Mutational analysis of a minibinder against a fungal RRM domain-containing protein

The target was an RRM domain-containing protein from Agaricomycetes, possibly represented by only one domain: MSKRLYVGKLPPDARTDDVQRFFEQEAGCKIADCRVMTGFGFIEMETSEDADNAIRLDGREFEGAPIVVQYAKESRPRREPPRDMRSSGRRPGVPVIITNVSRDVSWQDLKDFGREAGGGVTFADIDRDVPNQGILEYYTLEEAERAVRELDGRELRGHTVSLRLQDTVCTFSVFVSCRVT

The starting design was a 67-residue minibinder: SDYDYYYRILDYYYDDWSDEKLDRYARLLEQLPPDDREFLLDIMENGDWEEQIEIIFEDIEELLRRQ

The predicted pose of the binder on its target:
């Protein structure tokens, strides 16, 4: 059972101490941590029983409007993002060119396909200038290399696609391959 | 742009979301106060509140729509 609650639909001016007081007074619960943002909040209770008591406030009026109270469920492990993602994309992912892509394939289909090798796809797009071609970008060279090894020659919507790493060596100080003439 | 950064982060964490959902939520992240935005990014990175993320974004979207 979870000790953590999501609180939604809070007034935009709600304060942490007001929300904490409301829950403590109305549910008689003991709060370990409470964080209120603009319109929502997160509460960790001291015990699972405190959370069970607090969940009963779902739909209760707070400052004139009904609020949402829900249990947090178990989290699954998350992949850490590449460090360059935080630098506003100055260093794009490792590019892989995919060819023989049907016109029916969307960039979401490409992205889903690119993930089948188990790697994280940072970017996918269909080339608007070169027919039947797209790009997949991976977080690391190792993931890109695995994708080429495992996905090259597979079918995507009935077409056998080909994958290859894009050349990133001595002609690239900045990767600009998406700008084709 | 900040939009492109948020879109890519959301797509990294939520690989089964549609383009339309990624677009909507990336735009919501742009509109949030900086402290709220940084908190959401931190919980996504840590894997906290994962099953609540969609509810959070939908509640924020409704709040902003009412303004």
């Amino acid at each position: 059972m979870s000790k953590r609650l999501y609180v939604g639909k809070l007034p935009p001016d709600a304060r942490t101490d007001d929300v904490q007081r409301f829950f403590e007074q109305e549910a008689g619960c003991k709060i370990a941590d409470c964080r209120v943002m603009t319109g929502f909040g997160f509460i960790e209770m001291e015990t699972s029983e405190d959370a069970d008591n607090a969940i009963r406030l779902d739909g209760r009026e707070f400052e004139g409007a009904p609020i949402v109270v829900q249990y947090a469920k178990e989290s699954r492990p998350r992949r850490e993002p590449p460090r360059d993602m935080r630098s506003s994309g100055r260093r794009p992912g490792v590019p892989v060119i995919i060819t023989n892509v049907s016109r029916d394939v969307s960039w979401q289909d490409l992205k889903d396909f690119g993930r089948e090798a188990g790697g994280g796809v940072t970017f996918a797009d269909i080339d608007r200038d070169v027919p039947n071609q797209g790009i997949l970008e991976y977080y690391t060279l190792e993931e890109a290399e695995r994708a080429v090894r495992e996905l090259d020659g597979r079918e995507l919507r009935g077409h056998t696609v080909s994958l290859r790493l894009q050349d990133t060596v001595c002609t690239f100080s900045v990767f600009v391959s998406c700008r084709v003439t | 742009s900040d939009y492109d950064y948020y879109y890519r982060i959301l797509d990294y964490y939520y690989d089964d979301w549609s383009d339309e959902k990624l677009d909507r939520y990336a735009r919501l992240l742009e509109q949030l106060p900086p402290d709220d935005r940084e908190f959401l990014l931190d919980i996504m990175e840590n894997g906290d509140w994962e099953e609540q993320i969609e509810i959070i974004f939908e509640d924020i979207e409704e709040l902003l729509r009412r303004q």

The site comprised a β-sheet face bearing target Y6, M37, F40 and F42, its adjoining loops, and a stretch rich in arginine and proline between target K73 and R86. Binder helices 3 and 4 covered the sheet, while helix 1 lay against target P81 and M85. All structures and binding outcomes were computed from models of the complex, and none was measured. Each variant was compared with the parent sequence, meaning the best design at that point. Residues below belong to the binder unless assigned to the target.

(1) The first variant carried Y7Q and N46D, and was predicted to bind about as tightly as the parent sequence. Position 7 in helix 1 made no persistent contact with either side chain. In helix 3, D46 turned a glancing contact with target R78 into a salt bridge, possibly too exposed to contribute much. Neither mutation was retained.

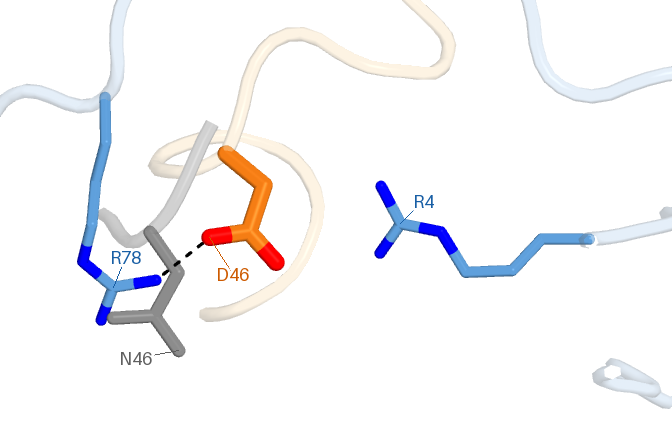
N46D is shown with target R4 and R78, with the old side chain in gray, the new one in orange and target residues in blue. In every panel, a dashed line is a polar contact in that particular model; only those that persist from model to model count as bonds in the text.

(2) Introducing L40I and E51Q left the predicted affinity essentially unchanged. Position 40 in helix 3 still rested on target F40, and position 51 in helix 4 on target K73, suggesting that these contacts tolerated side chains of similar size. The parent sequence was kept.

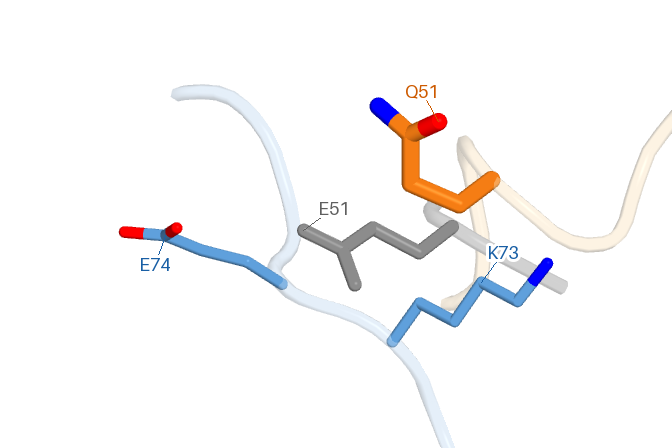
E51Q is shown with target K73 and E74.

(3) With I43L and W49D, modelled binding improved. L43 in helix 3 settled against target F42, which isoleucine had only grazed. In the following loop, W49 had contacted target R4, L5, Y6, F42 and A72, whereas D49 lay against target K73. The binder shifted, bringing F39 onto target F40 and Q52 onto target F42. Removing the bulky indole may have let the helices sit better on the sheet, although neither mutation was tested alone. Both were carried forward.

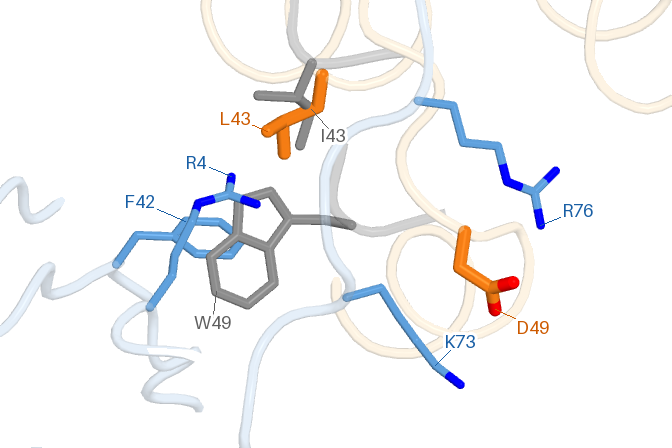
W49D and I43L are shown with target R4, F42, K73 and R76, with the old binder superposed on the new pose.

(4) A variant containing D49W and D59N was expected to underperform the parent sequence. Tryptophan regained its former contacts, but the pose moved and the new packing of F39 and Q52 disappeared. In helix 4, N59 lost the aspartate's hydrogen bond to target Y6 and salt bridge with target K9. Either change could have been responsible, and both were discarded.

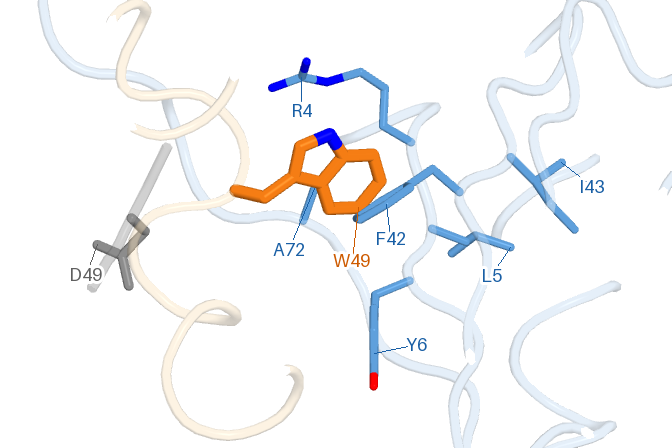
D49W is shown with target R4, L5, Y6, F42 and A72, with the old binder superposed on the new pose.

(5) D42P and I60A were evaluated together, and predicted binding was far weaker. D42 had made no stable contact, while I60 had rested on target F40. The variant could not be placed reliably, so its contacts were unknown. Proline may have disrupted helix 3, and alanine may have left the aromatic patch less covered. The pair was rejected.

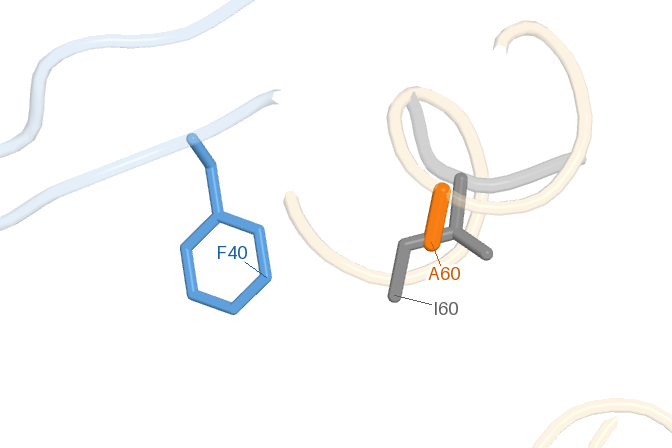
I60A is shown with target F40, with the variant superposed on the earlier design's pose.

(6) The next variant combined N46E and D48Y, and was predicted to bind more tightly than the parent sequence. Position 46 remained at the fringe of the interface. Loop residue 48 exchanged a salt bridge with target R4 for hydrogen bonds to target R4 and E74 and packing against target F42 and E74. Tyrosine plausibly suited this boundary between aromatic and charged surface, though its effect was not isolated. Both mutations were retained.

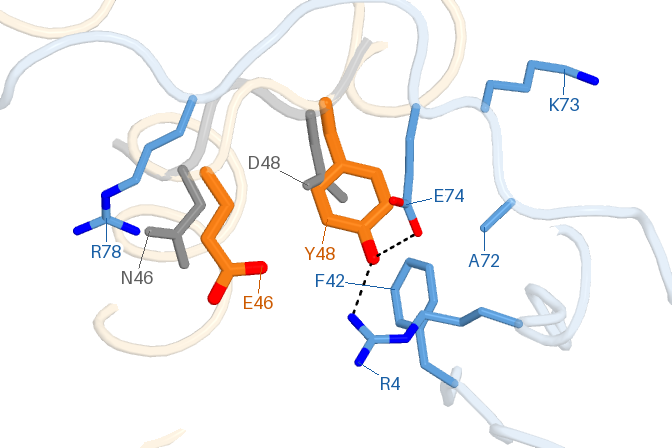
D48Y and N46E are shown with target R4, F42, E74 and R78, with the old binder superposed on the new pose.

(7) Introducing D59H and L63I lowered the predicted affinity. H59 kept the hydrogen bond to target Y6 and lay against target Y6, G8 and K9, but lost the salt bridge. Further along helix 4, I63 held target P12 but released target T38. These losses may have outweighed gains elsewhere, including a salt bridge from D19 to target R115, and the parent sequence stood.

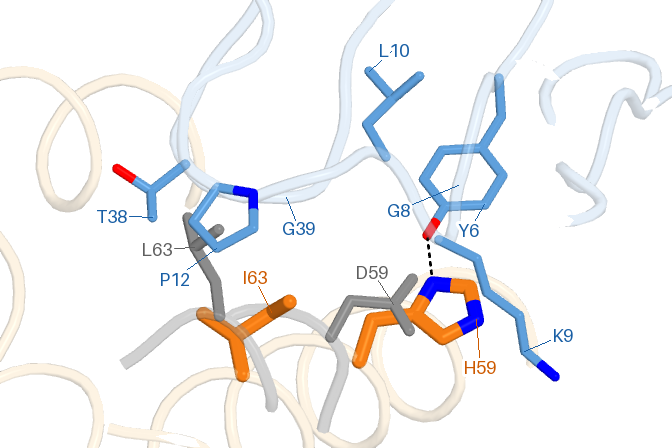
D59H and L63I are shown with target Y6, G8, K9, P12 and T38.

(8) With D19H and Q52I, modelled binding deteriorated. Position 19 in helix 2 went from no lasting contact to brushing target W107. Q52 had packed against target Y6, F42 and K73 and hydrogen-bonded to the backbone of the last, whereas I52 only skimmed the surface. The shorter, β-branched side chain probably lacked the necessary reach. Neither mutation was kept.

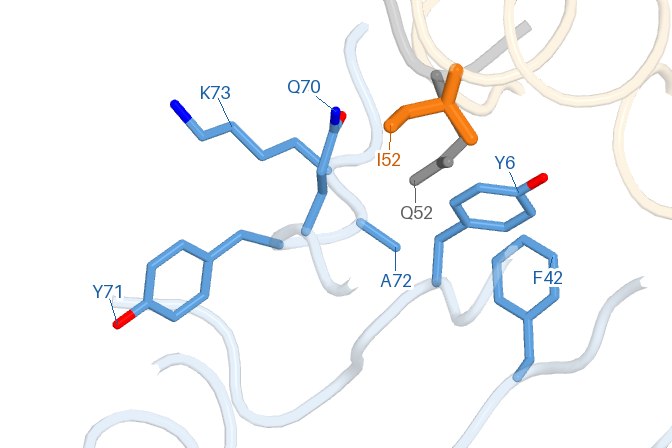
Q52I is shown with target Y6, F42, Q70, Y71, A72 and K73.

(9) A binder including E45A and L63I was expected to fall behind the parent sequence. In helix 3, A45 made a backbone hydrogen bond with target R79 but gave up the glutamate's salt bridge to target R78 and contact with target P81. Position 63 moved from target P12 and T38 to target G39. Losing an acid beside the arginine-rich loop may have contributed, and the variant was dropped.

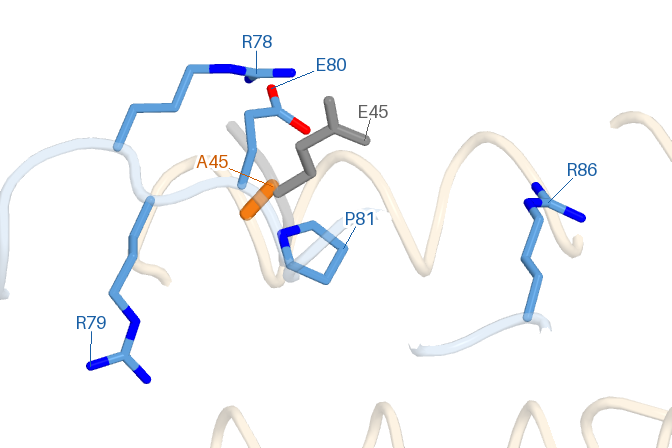
E45A is shown with target R78, R79, E80, P81 and R86.

(10) On evaluation, D4I with Q52F gave much weaker predicted binding. I4 grazed target I135, where aspartate had made no regular contact. F52 still reached target Y6 and F42 but lost the hydrogen bond to target K73. The pose shifted, separating F39 from target F40 and Y48 from target F42, which suggested that the rigid ring crowded its neighbours. Both mutations were rejected.

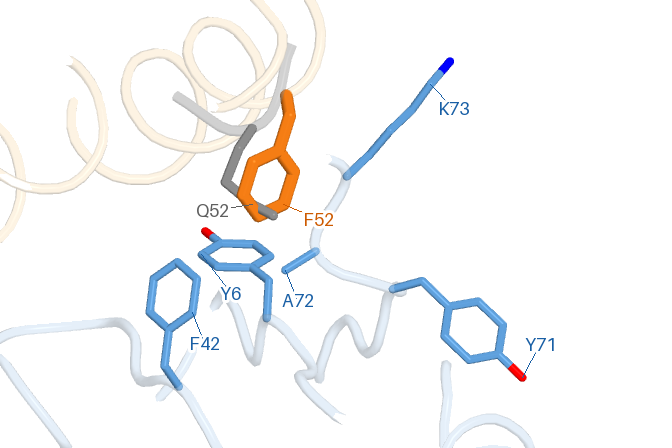
Q52F is shown with target Y6, F42, Y71, A72 and K73.

(11) The combination of E20D and L63I was predicted to bind more loosely than the parent sequence. Position 20 stayed out of the interface, and I63 kept target P12 but lost target T38. The salt bridge between E45 and target R78 also disappeared. These changes did not establish a cause, and the parent sequence was kept.

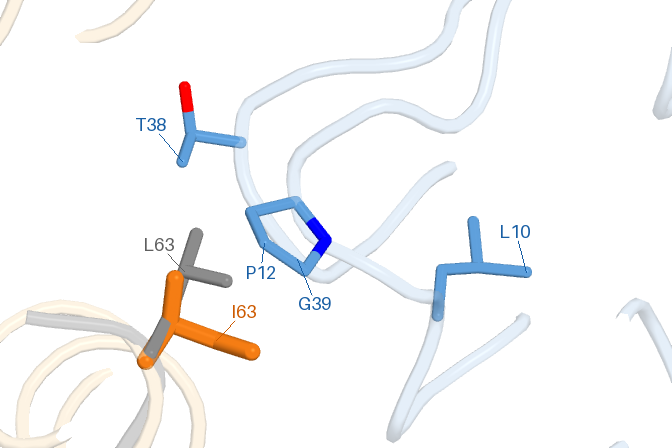
L63I is shown with target L10, P12, T38 and G39, with the old binder superposed on the new pose.

(12) Introducing D42E, Q52M, I55Q and D59H raised the predicted affinity. Position 42 remained peripheral. M52 lost the hydrogen bond to target K73 but stayed on target Y6 and F42, perhaps because its flexible, unbranched chain fitted where isoleucine and phenylalanine had not. Q55 kept target Y6 and exchanged target K73 for V68. H59 traded the aspartate's interactions for a hydrogen bond to the backbone of target L10 and packing against target K9 and G39. No single mutation could be credited, especially as D59H had also appeared in variant 7. All four were carried forward.

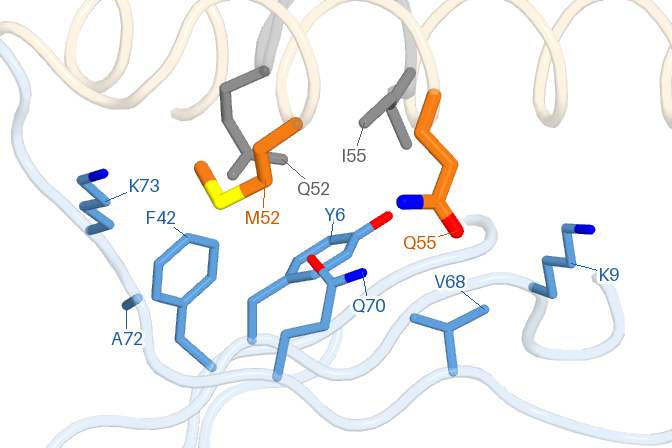
Q52M and I55Q are shown with target Y6, F42, V68 and K73.

(13) With Y48E and H59N, modelled binding deteriorated sharply. E48 scarcely reached target R4 and K73, whereas tyrosine had hydrogen-bonded to target R4 and covered target F42 and A72 to E74. N59 replaced the histidine's contacts with a hydrogen bond to the backbone of target G39. The binder shifted, and new salt bridges elsewhere apparently could not replace the lost ring packing. The variant was discarded.

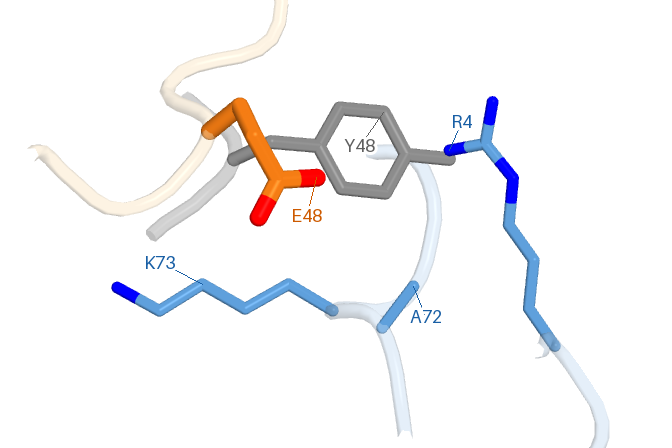
Y48E is shown with target R4, A72 and K73, with the old binder superposed on the new pose.

(14) A variant carrying L28V and L63I was expected to outbind the parent sequence. Position 28 in helix 2 had no sustained contact before or after, and position 63 lay on target P12 in both designs. I60 regained its packing against target F40, lost in variant 12. The contacts at the mutated positions did not explain the gain; since L63I had previously accompanied declines, L28V or the altered helix 4 may have mattered. Both mutations were retained.

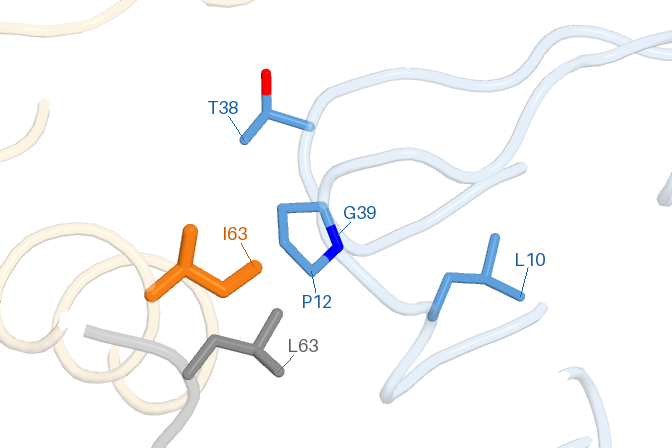
L63I is shown with target L10, P12, T38 and G39.

(15) D19T and L43I were evaluated together, and predicted binding was about as strong as before. T19 exchanged a salt bridge with target R115 and a like-charge approach to target D112 for hydrogen bonds to the latter and contact with target Q108, possibly an even trade. I43, like leucine, rested on target F42. The parent sequence was unchanged.

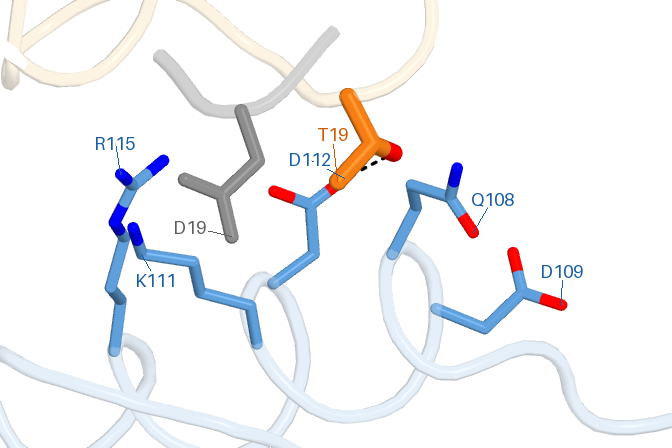
D19T is shown with target Q108, D112 and R115.

The best design overall was variant 14: SDYDYYYRILDYYYDDWSDEKLDRYARVLEQLPPDDREFLLELMEEGYDEEMIEQIFEHIEEILRRQ

It carried L28V, D42E, I43L, N46E, D48Y, W49D, Q52M, I55Q, D59H and L63I. Its interface was modelled with confidence, and its predicted binding was far better than that of the starting design.

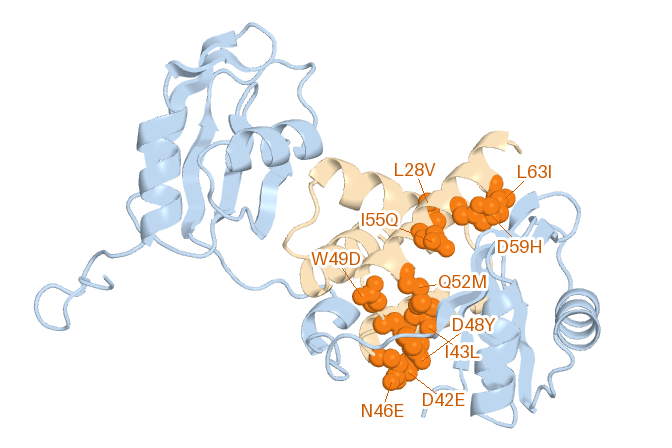
The final complex is shown with the target in pale blue, the binder in pale orange and side chains that differ from the start as orange spheres.

Taken together, the predictions favored covering target Y6, F40 and F42 with hydrophobic side chains at binder positions 39, 43, 56 and 60, and with a flexible, unbranched residue such as methionine at 52. In the connecting loop, they favored tyrosine at 48, able both to pack and to hydrogen-bond, beside aspartate rather than tryptophan at 49. Around this core, the best model placed the acidic E45 and E46 against target R78, D36 against target T38, Q55 against target Y6 and H59 against the target K9–L10 loop, while Y5, Y12 and Y13 lined the target's arginine- and proline-rich stretch. The predictions disfavored variants with isoleucine or phenylalanine at 52, glutamate at 48, asparagine at 59, alanine at 45, or proline at 42 with alanine at 60. Because every variant combined mutations, these preferences remained inferences that could depend on the surrounding sequence, as the mixed results with L63I illustrated.